# Design review: an antibody Fv against an Rrf2 family repressor

The starting design was an antibody Fv against a nitric oxide-sensitive transcriptional repressor of the Rrf2 family, from Gammaproteobacteria. All structures and outcomes were predicted by computer, and none was measured.

Target: MQLTRYTDYGLRTLIYLALLPQGRRASIDEISTTYDISRNNVNKIVHQLGKAGIIETKRGKGGGFYLKKKPEELNIGDLVVLLENTLQVVECKTPQCRILPACKLKGILGQATQAFLDSLKAYTLANLLEDEANNLIQILNIQSD

Starting design: VH: QVQLQESGPGLVKPSETLSLTCTVSGFNIFFGRLHWVRQAPGKGLEWLGVIYRSQWVHYNTPFTSRLTISVDTSKNQFSLKLSSVTAADTAVYYCARTKMAGLVHWGQGTLVTVSS VL: EIVLTQSPDFQSVTPKEKVTITCRASQSVHRALHWYQQKPDQSPKLLIKHANEAMSGIPSRFSGSGSGTDFTLTINSLEAEDAATYYCQQSYGSPPTFGQGTKLEIK

Modelled complex:
């Protein structure tokens, strides 16, 4: 099973926020430039994550957004369900709905989807910050100011 | 080769602060998920808390008012302070590290006795 | 908070027998359950991660199974050095929690 680009962008955004120094906020431009993601997609991600209570936005001078929940509270499987569901609601057109209801392999795909999600539910965002984060900070060129 | 070692006083008086340090070699603790776990004599394992990225901290609920976990990245050490101790805090204290899943690396443990 | 309940609390066993230890979670932890062995006067040692993934160097007689709320650690053909206390631990919920432990002794 393959994640959509939107879900990948959402997870990358959360990783970026979790790697920020204490007190630092990110902007839409910052995320868009870092991952080469359209500002529109970043804006949608930020809105969705804010609505879900995962990030918080500050207005005005020095404004931006940051993680409201701790990374160990953010289950990867649950995040995938959140991000894929919203994309399905917004971008799920006739082809996806027609594949799911009309698919004669519906039962098998359902079982595979369950197994995929159960595997991801063993991990949190905090797991993605372990030893590999040393390389992620350097690769992402995150500023500490 | 990752190694963890606890150090600190083995005896602490009631109402005082228990203070322990875990010295880590073989990896940079700034990037690790670093735990304290304790075990009262003859009892099971009790998770106390975790620190990672020198800033994300989570304490087990009974300890939120008394426990502080901190990191000194220049010394590659992380520390536990438990205030207002009683005899119930007598235990072997372990530092430990997660690697993706579970607590993969453990210190030897250090016994701390709370007694007047 | 997710409570893990192990069964049995204690078991006296004969070498070469099959031993089964269970861990029941108060709510689903999916596959985020791990097993530890602790020998007397030693630190705990991670045996099995994510319900059924044995760590490197763990004897093949140890295996784990289950998902959701019900998990099992199995020791096929027990050996004398397996006398220890075994703990399950979940990492799905926050905070992570341990089971109360299962002590195995050799008859």
């Amino acid at each position: 099973m393959q994640l959509t680009r939107y879900t990948d962008y959402g997870l990358r955004t959360l990783i970026y926020l979790a790697l920020l120094p204490q007190g630092r906020r990110a902007s839409i431009d910052e995320i868009s430039t870092t991952y080469d993601i359209s500002r529109n997609n970043v804006n949608k991600i930020v809105h969705q994550l804010g609505k879900a209570g995962i990030i918080e936005t500050k207005r005005g001078k020095g404004g931006g957004f940051y993680l409201k929940k701790k990374p160990e509270e953010l289950n990867i499987g649950d995040l995938v369900v959140l991000l894929e569901n919203t994309l399905q609601v917004v971008e799920c057109k006739t082809p996806q709905c027609r594949i799911l209801p009309a698919c004669k392999l519906k039962g098998i795909l359902g079982q595979a989807t369950q197994a995929f999600l159960d595997s991801l539910k063993a991990y949190t965002l905090a797991n993605l910050l372990e030893d590999e984060a040393n390389n992620l900070i350097q690769i992402l060129n995150i500023q500490s100011d | 080769q990752v190694q963890l070692q606890e150090s600190g006083p083995g005896l602490v008086k009631p109402s005082e602060t228990l203070s322990l340090t875990c010295t880590v070699s073989g990896f940079n603790i700034f990037f690790g998920r670093l735990h304290w776990v304790r075990q009262a004599p003859g009892k099971g394992l009790e998770w106390l808390g975790v620190i990672y990225r020198s800033q994300w901290v989570h304490y087990n609920t009974p300890f939120t008012s008394r426990l502080t976990i901190s990191v000194d990245t220049s010394k590659n050490q992380f520390s536990l302070k438990l205030s207002s101790v009683t005899a119930a805090d007598t235990a072997v204290y372990y530092c430990a590290r997660t690697k993706m899943a579970g607590l993969v690396h453990w210190g030897q443990g250090t016994l701390v006795t709370v007694s007047s | 908070e997710i409570v893990l309940t192990q069964s049995p609390d204690f078991q006296s066993v004969t070498p070469k027998e099959k031993v089964t230890i269970t861990c029941r979670a108060s709510q689903s932890v999916h596959r985020a359950l791990h097993w530890y062995q602790q020998k007397p006067d030693q630190s705990p040692k991670l045996l099995i991660k994510h319900a059924n993934e044995a760590m490197s160097g763990i004897p093949s007689r140890f295996s784990g199974s289950g998902s959701g709320t019900d998990f099992t650690l199995t020791i096929n053909s027990l050996e004398a050095e397996d006398a220890a206390t075994y703990y399950c631990q979940q990492s799905y919920g926050s905070p992570p929690t341990f089971g109360q432990g299962t002590k195995l002794e050799i008859k």

Numbering runs sequentially along each chain. Binder residues are marked heavy or light, and all others are the target's.

Heavy CDR-H2 lay across target Ala18 to Gln22 and Leu67 to Glu72. Heavy CDR-H1 and CDR-H3 met the stretch from Tyr123 to Asn134, while the light chain sat mainly against Lys121 and Ala122.

## Heavy Arg33Ala/Arg53Leu/Trp56Arg

Heavy Arg33 formed a salt bridge with Glu130, heavy Arg53 touched Leu129, and heavy Trp56 rested against Leu67, Lys70 and Pro71. The candidate ranked far worse than the start. It had no reliable pose, though placing arginine beside Lys70 may have contributed.

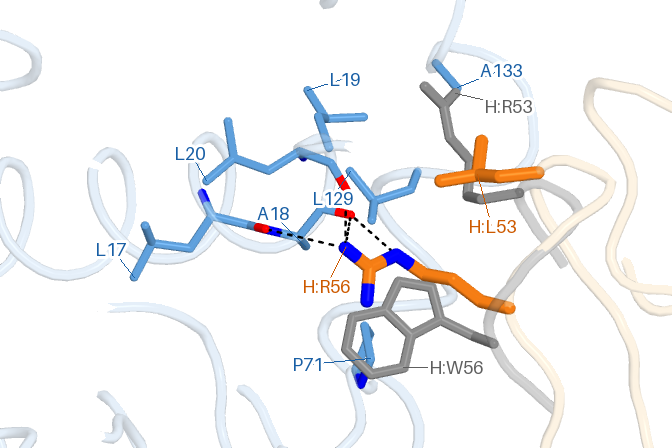
Heavy Trp56Arg/Arg53Leu near target Ala18, Pro71 and Leu129, with old side chains gray, new ones orange and target residues blue. Throughout, dashed lines are the polar contacts of just the one model drawn; some don't hold up in repeat predictions, and the text doesn't count them.

## Heavy Trp56Tyr/Met100Leu, light Arg31Met

Heavy Trp56 also hydrogen-bonded to the Ala18 backbone, heavy Met100 lay against Tyr123 and Asn127, and light Arg31 grazed Asp118 and Ala122. The predicted effect was negative. Both heavy positions kept their hydrogen bonds but lost packing, a possible cause, although no mutation could be singled out.

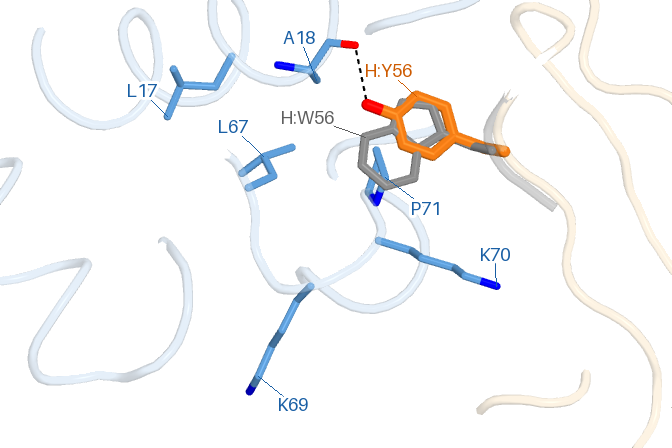
Heavy Trp56Tyr beside target Ala18, Leu67 and Pro71.

## Heavy Trp56Tyr

Heavy Trp56, the ring against Leu67, Lys70 and Pro71, was next replaced alone. The mutation was predicted to be harmless but was not kept. Tyrosine retained the Ala18 bond and the Pro71 contact, suggesting that a smaller ring with a hydrogen-bond donor sufficed.

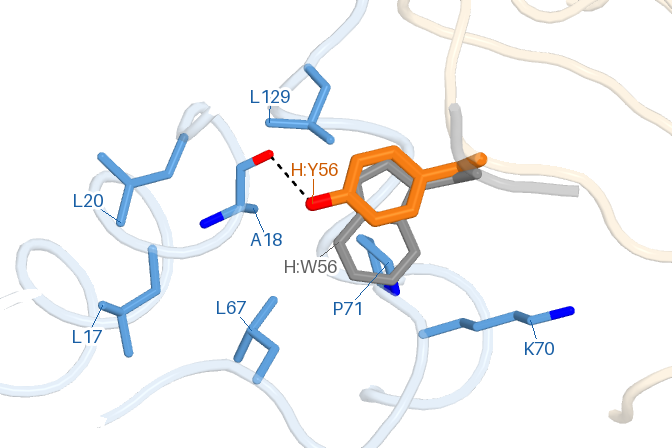
Heavy Trp56Tyr with target Ala18, Lys70 and Pro71.

## Heavy Thr98Asp, light Arg31Glu/Ser91Lys

Heavy Thr98 brushed Glu130, light Arg31 skimmed Asp118 and Ala122, and light Ser91 had no stable contact. By the model, this candidate was far less likely to bind. It could not be placed with confidence, perhaps because the new carboxylates repelled Glu130 and Asp118.

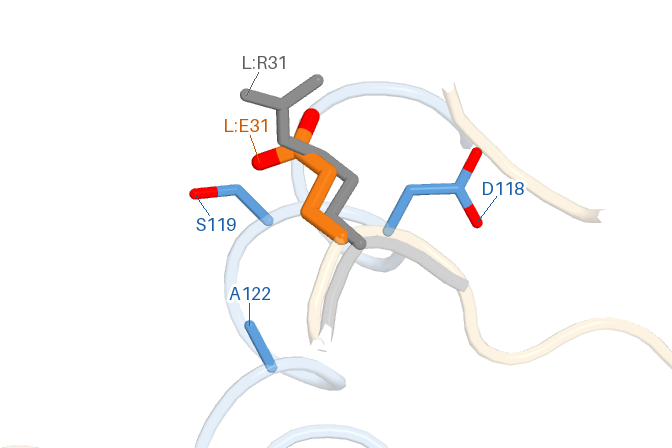
Light Arg31Glu near target Asp118 and Ala122.

## Heavy Gln55Ala

Heavy Gln55 hydrogen-bonded to the backbone of Leu20 and Gln22. Alanine came out far behind in the prediction. No dependable pose remained, suggesting that the amide anchored CDR-H2 to this loop as a methyl group could not.

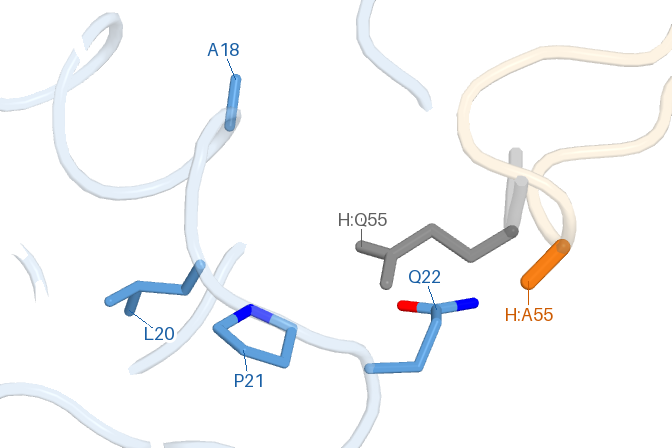
Heavy Gln55Ala beside target Leu20, Pro21 and Gln22.

## Heavy Trp56Met/Arg97His, light Tyr92Phe

Heavy Trp56 bonded to Ala18, heavy Arg97 paired with Asp131, and light Tyr92 leaned on Asn75 and Lys121. The predicted effect was strongly negative. The pose was uncertain; each mutation removed a donor or charge, but their shares could not be separated.

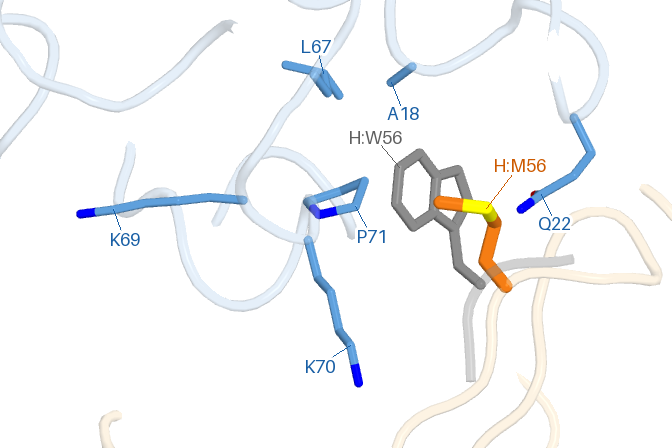
Heavy Trp56Met, overlaid on the earlier pose, near target Ala18, Leu67 and Pro71.

## Heavy Ala101Asn

Heavy Ala101 made no lasting contact with the target. Asparagine ranked better, and this candidate became the running best. Its amide reached the Ala122 backbone with a hydrogen bond, which probably outweighed some packing lost elsewhere.

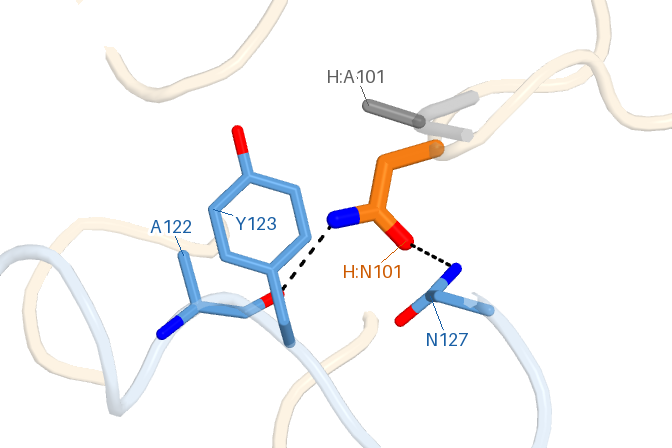
Heavy Ala101Asn with target Ala122, Tyr123 and Asn127.

## Heavy Thr98Tyr

Heavy Thr98 had only a glancing contact with Glu130. Tyrosine was predicted to be harmful. The ring gained little contact, while the hydrogen bonds from heavy Met100 to Asn127 and heavy Asn101 to Ala122 disappeared. Its bulk may have displaced CDR-H3.

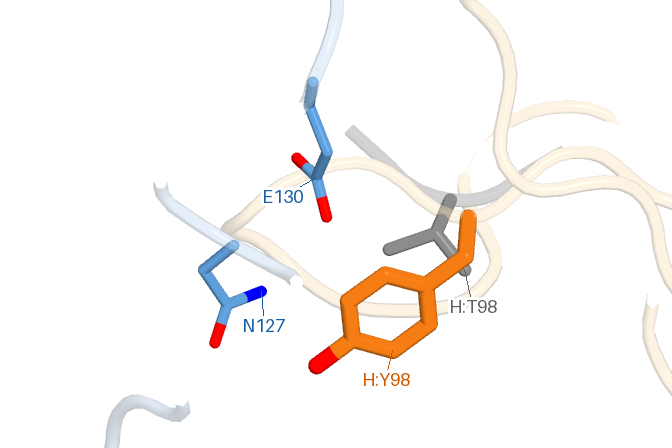
Heavy Thr98Tyr near target Asn127 and Glu130.

## Heavy Tyr52Phe/Arg53Ser/Met100Trp

Heavy Tyr52 hydrogen-bonded to Glu72, heavy Arg53 touched Leu19 and Leu129, and heavy Met100 covered Tyr123 and Asn127. This candidate ranked far worse than the running best. Heavy Phe52 and heavy His58 lost Glu72, heavy Ser53 made no firm contact, and heavy Trp100 lost the packing against Asn127. These losses may have added up.

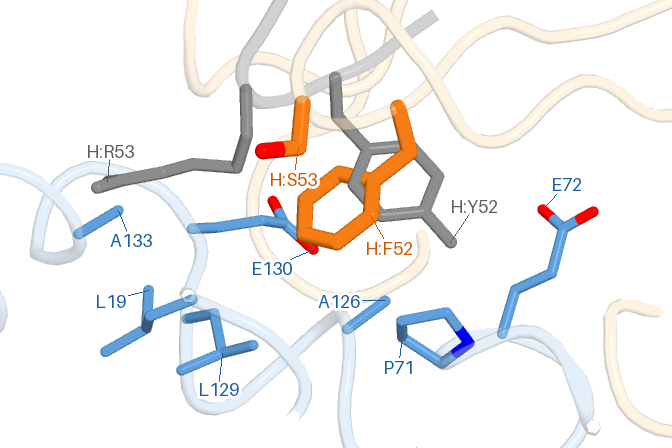
Heavy Tyr52Phe/Arg53Ser among target Leu19, Glu72 and Leu129.

## Light Tyr92Glu

Light Tyr92 lay along Lys121. With glutamate, the model judged binding less likely. The new side chain only skimmed Asn75 and Lys121, so a ring against the lysine apparently served better than an opposite charge.

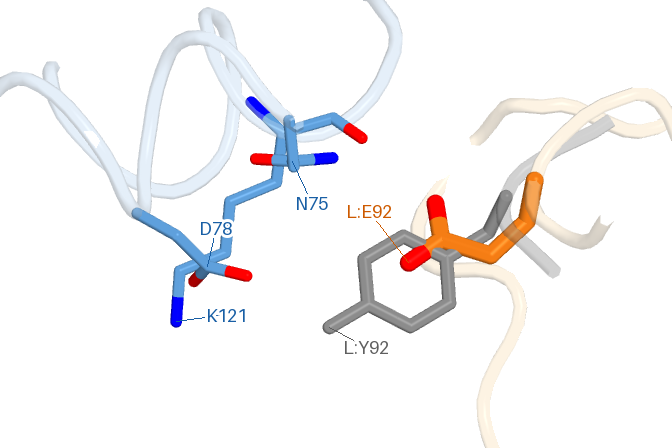
Light Tyr92Glu with target Asn75, Asp78 and Lys121.

## Heavy Arg33Leu/Tyr52Phe, light Ser94Thr

Heavy Arg33 formed the Glu130 salt bridge, heavy Tyr52 bonded to Glu72, and light Ser94 brushed Glu72 and Glu73. The candidate came out ahead in the prediction and became the running best.

The salt bridge and the tyrosine's hydrogen bonds were gone, but heavy Leu33 and heavy Phe52 both rested against Ala126 and Glu130, and light Thr94 met Glu73. Polar groups are costly to bury, so nonpolar ones may have suited the surface around Ala126, though the gain belonged to the set.

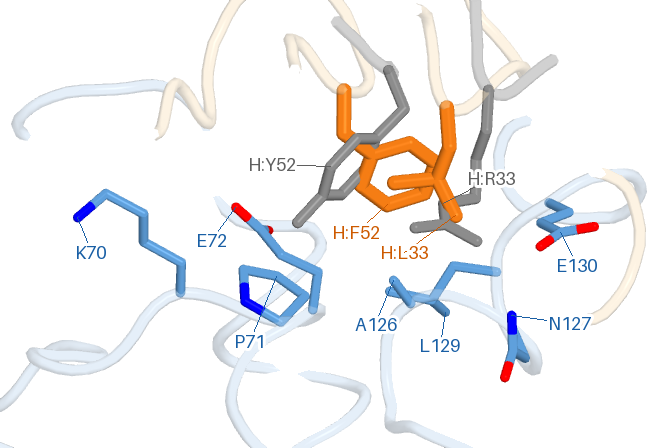
Heavy Tyr52Phe/Arg33Leu near target Glu72, Ala126 and Glu130.

## Heavy Gly32Lys/Lys99Tyr, light His30Asp

Heavy Gly32 and heavy Lys99 grazed Glu130, while light His30 hydrogen-bonded to Asp118. Together the mutations were predicted to be very harmful. No trustworthy pose emerged; repulsion from Asp118 and crowding at the former glycine were both plausible.

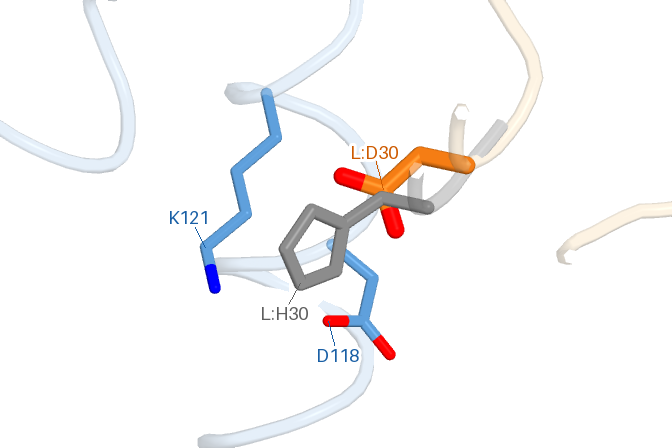
Light His30Asp beside target Asp118 and Lys121.

## Heavy Trp56Tyr, revisited

In the running best, heavy Trp56 contacted Leu67, Lys70 and Pro71 but no longer bonded to Ala18. Tyrosine ranked about level and was not carried forward. It restored that bond and gave up Leu67, apparently an even trade.

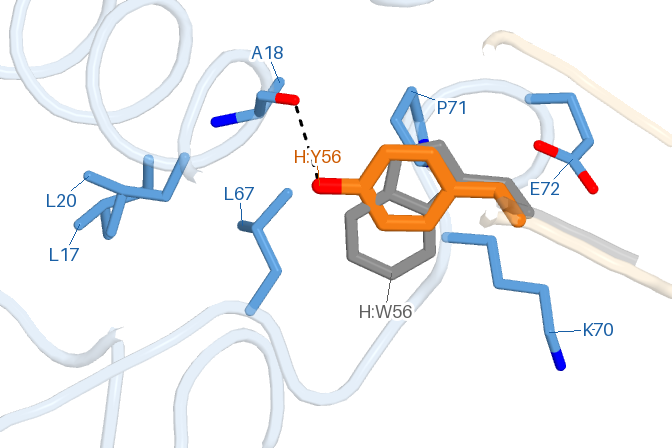
Heavy Trp56Tyr among target Ala18, Leu67, Lys70 and Pro71.

## Heavy His58Glu/Met100Leu, light His30Gln

Heavy His58 bonded to Lys70, heavy Met100 lay against Tyr123 and Asn127, and light His30 bonded to Asp118. The prediction put this candidate far behind. Its pose was unresolved, leaving no contacts to explain the drop, although the new glutamate may have sat too near Glu72.

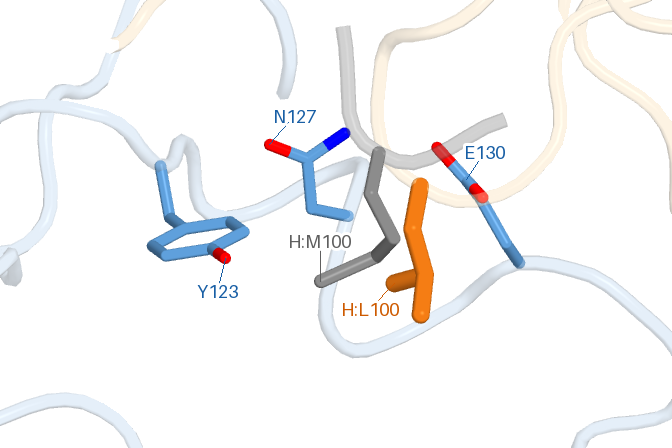
Heavy Met100Leu near target Tyr123, Asn127 and Glu130.

## Heavy Phe31Asn/Arg53Met/His58Ser

Heavy Phe31 covered Asp131, Ala133 and Asn134, heavy Arg53 touched Ala133, and heavy His58 bonded to Lys70. The predicted effect was strongly positive, making this the running best.

Heavy Asn31 hydrogen-bonded to the backbone of Asp131, Ala133 and Asn134, and neighboring heavy Phe30 settled against Ala133, Asn134 and Ile137. Heavy Met53 contacted Leu19 and Ala133, while heavy Ser58 bonded to Lys70 and Glu72. The asparagine may have capped the helix beginning at Ala133, but no candidate isolated its contribution.

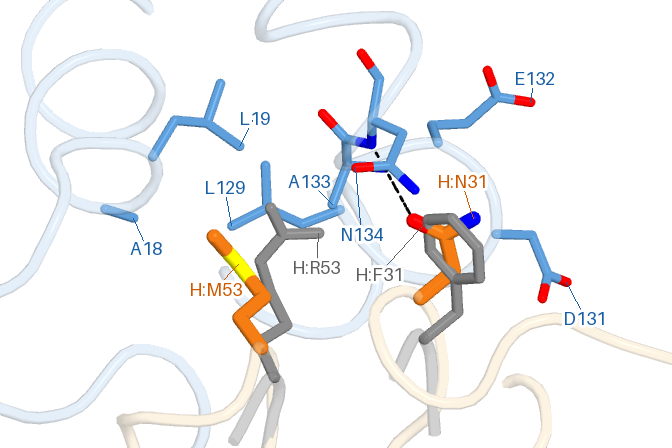
Heavy Phe31Asn/Arg53Met with target Leu19, Asp131, Ala133 and Asn134.

## Heavy Met100Leu, light His30Tyr/Thr94Ser

Heavy Met100 still met Tyr123 and Asn127, light His30 bonded to Asp118, and light Thr94 now only brushed Glu73. The predicted effect was neutral, so the running best stood. Heavy Leu100 kept methionine's contacts, light Tyr30 bonded to Lys121 instead, and light Ser94 stayed peripheral. Similar contacts probably explained the similar rank.

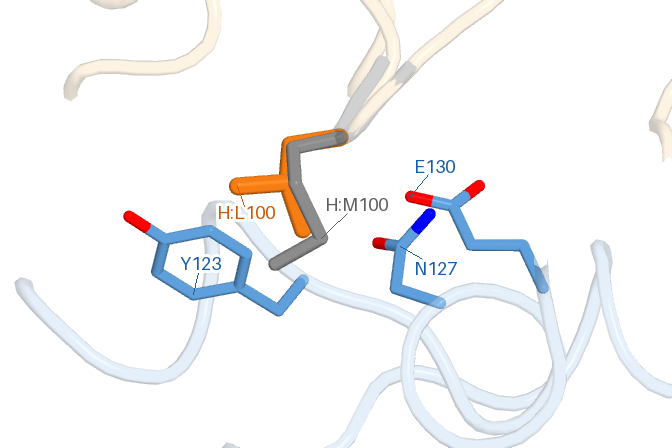
Heavy Met100Leu against target Tyr123, Asn127 and Glu130.

## The resulting design and what the target wants

The best design carried heavy Phe31Asn/Arg33Leu/Tyr52Phe/Arg53Met/His58Ser/Ala101Asn and light Ser94Thr. It ranked far better than the start, with a confidently predicted interface.

Final design: VH: QVQLQESGPGLVKPSETLSLTCTVSGFNIFNGLLHWVRQAPGKGLEWLGVIFMSQWVSYNTPFTSRLTISVDTSKNQFSLKLSSVTAADTAVYYCARTKMNGLVHWGQGTLVTVSS VL: EIVLTQSPDFQSVTPKEKVTITCRASQSVHRALHWYQQKPDQSPKLLIKHANEAMSGIPSRFSGSGSGTDFTLTINSLEAEDAATYYCQQSYGTPPTFGQGTKLEIK

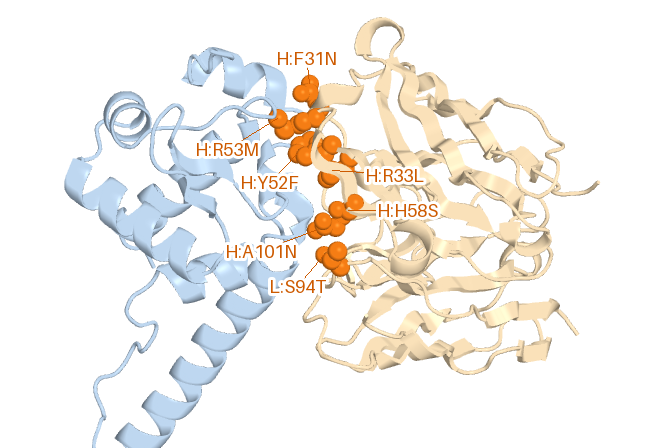
The final complex, with the target pale blue, the binder pale orange and side chains that differ from the start as orange spheres.

The predictions favor amides that reach the target's backbone: heavy Gln55 at Leu20 and Gln22, heavy Asn101 at Ala122, and heavy Asn31 at Ala133 and Asn134. Single mutations supported the first two. On the evidence of grouped mutations, they also favor nonpolar side chains at heavy 33, 52 and 53, facing Ala126, Leu129 and Leu19, and a small hydroxyl at heavy 58, near Lys70 and Glu72.

Heavy 56 suits tryptophan or tyrosine, heavy 100 suits methionine or sometimes leucine, and light 92 prefers tyrosine to glutamate. Heavy Arg97 kept its salt bridge with Asp131 in the final design. The predictions argue against trimming heavy Gln55, adding a large ring at heavy 98 and, less certainly, placing acidic side chains near target Glu72, Asp118 or Glu130.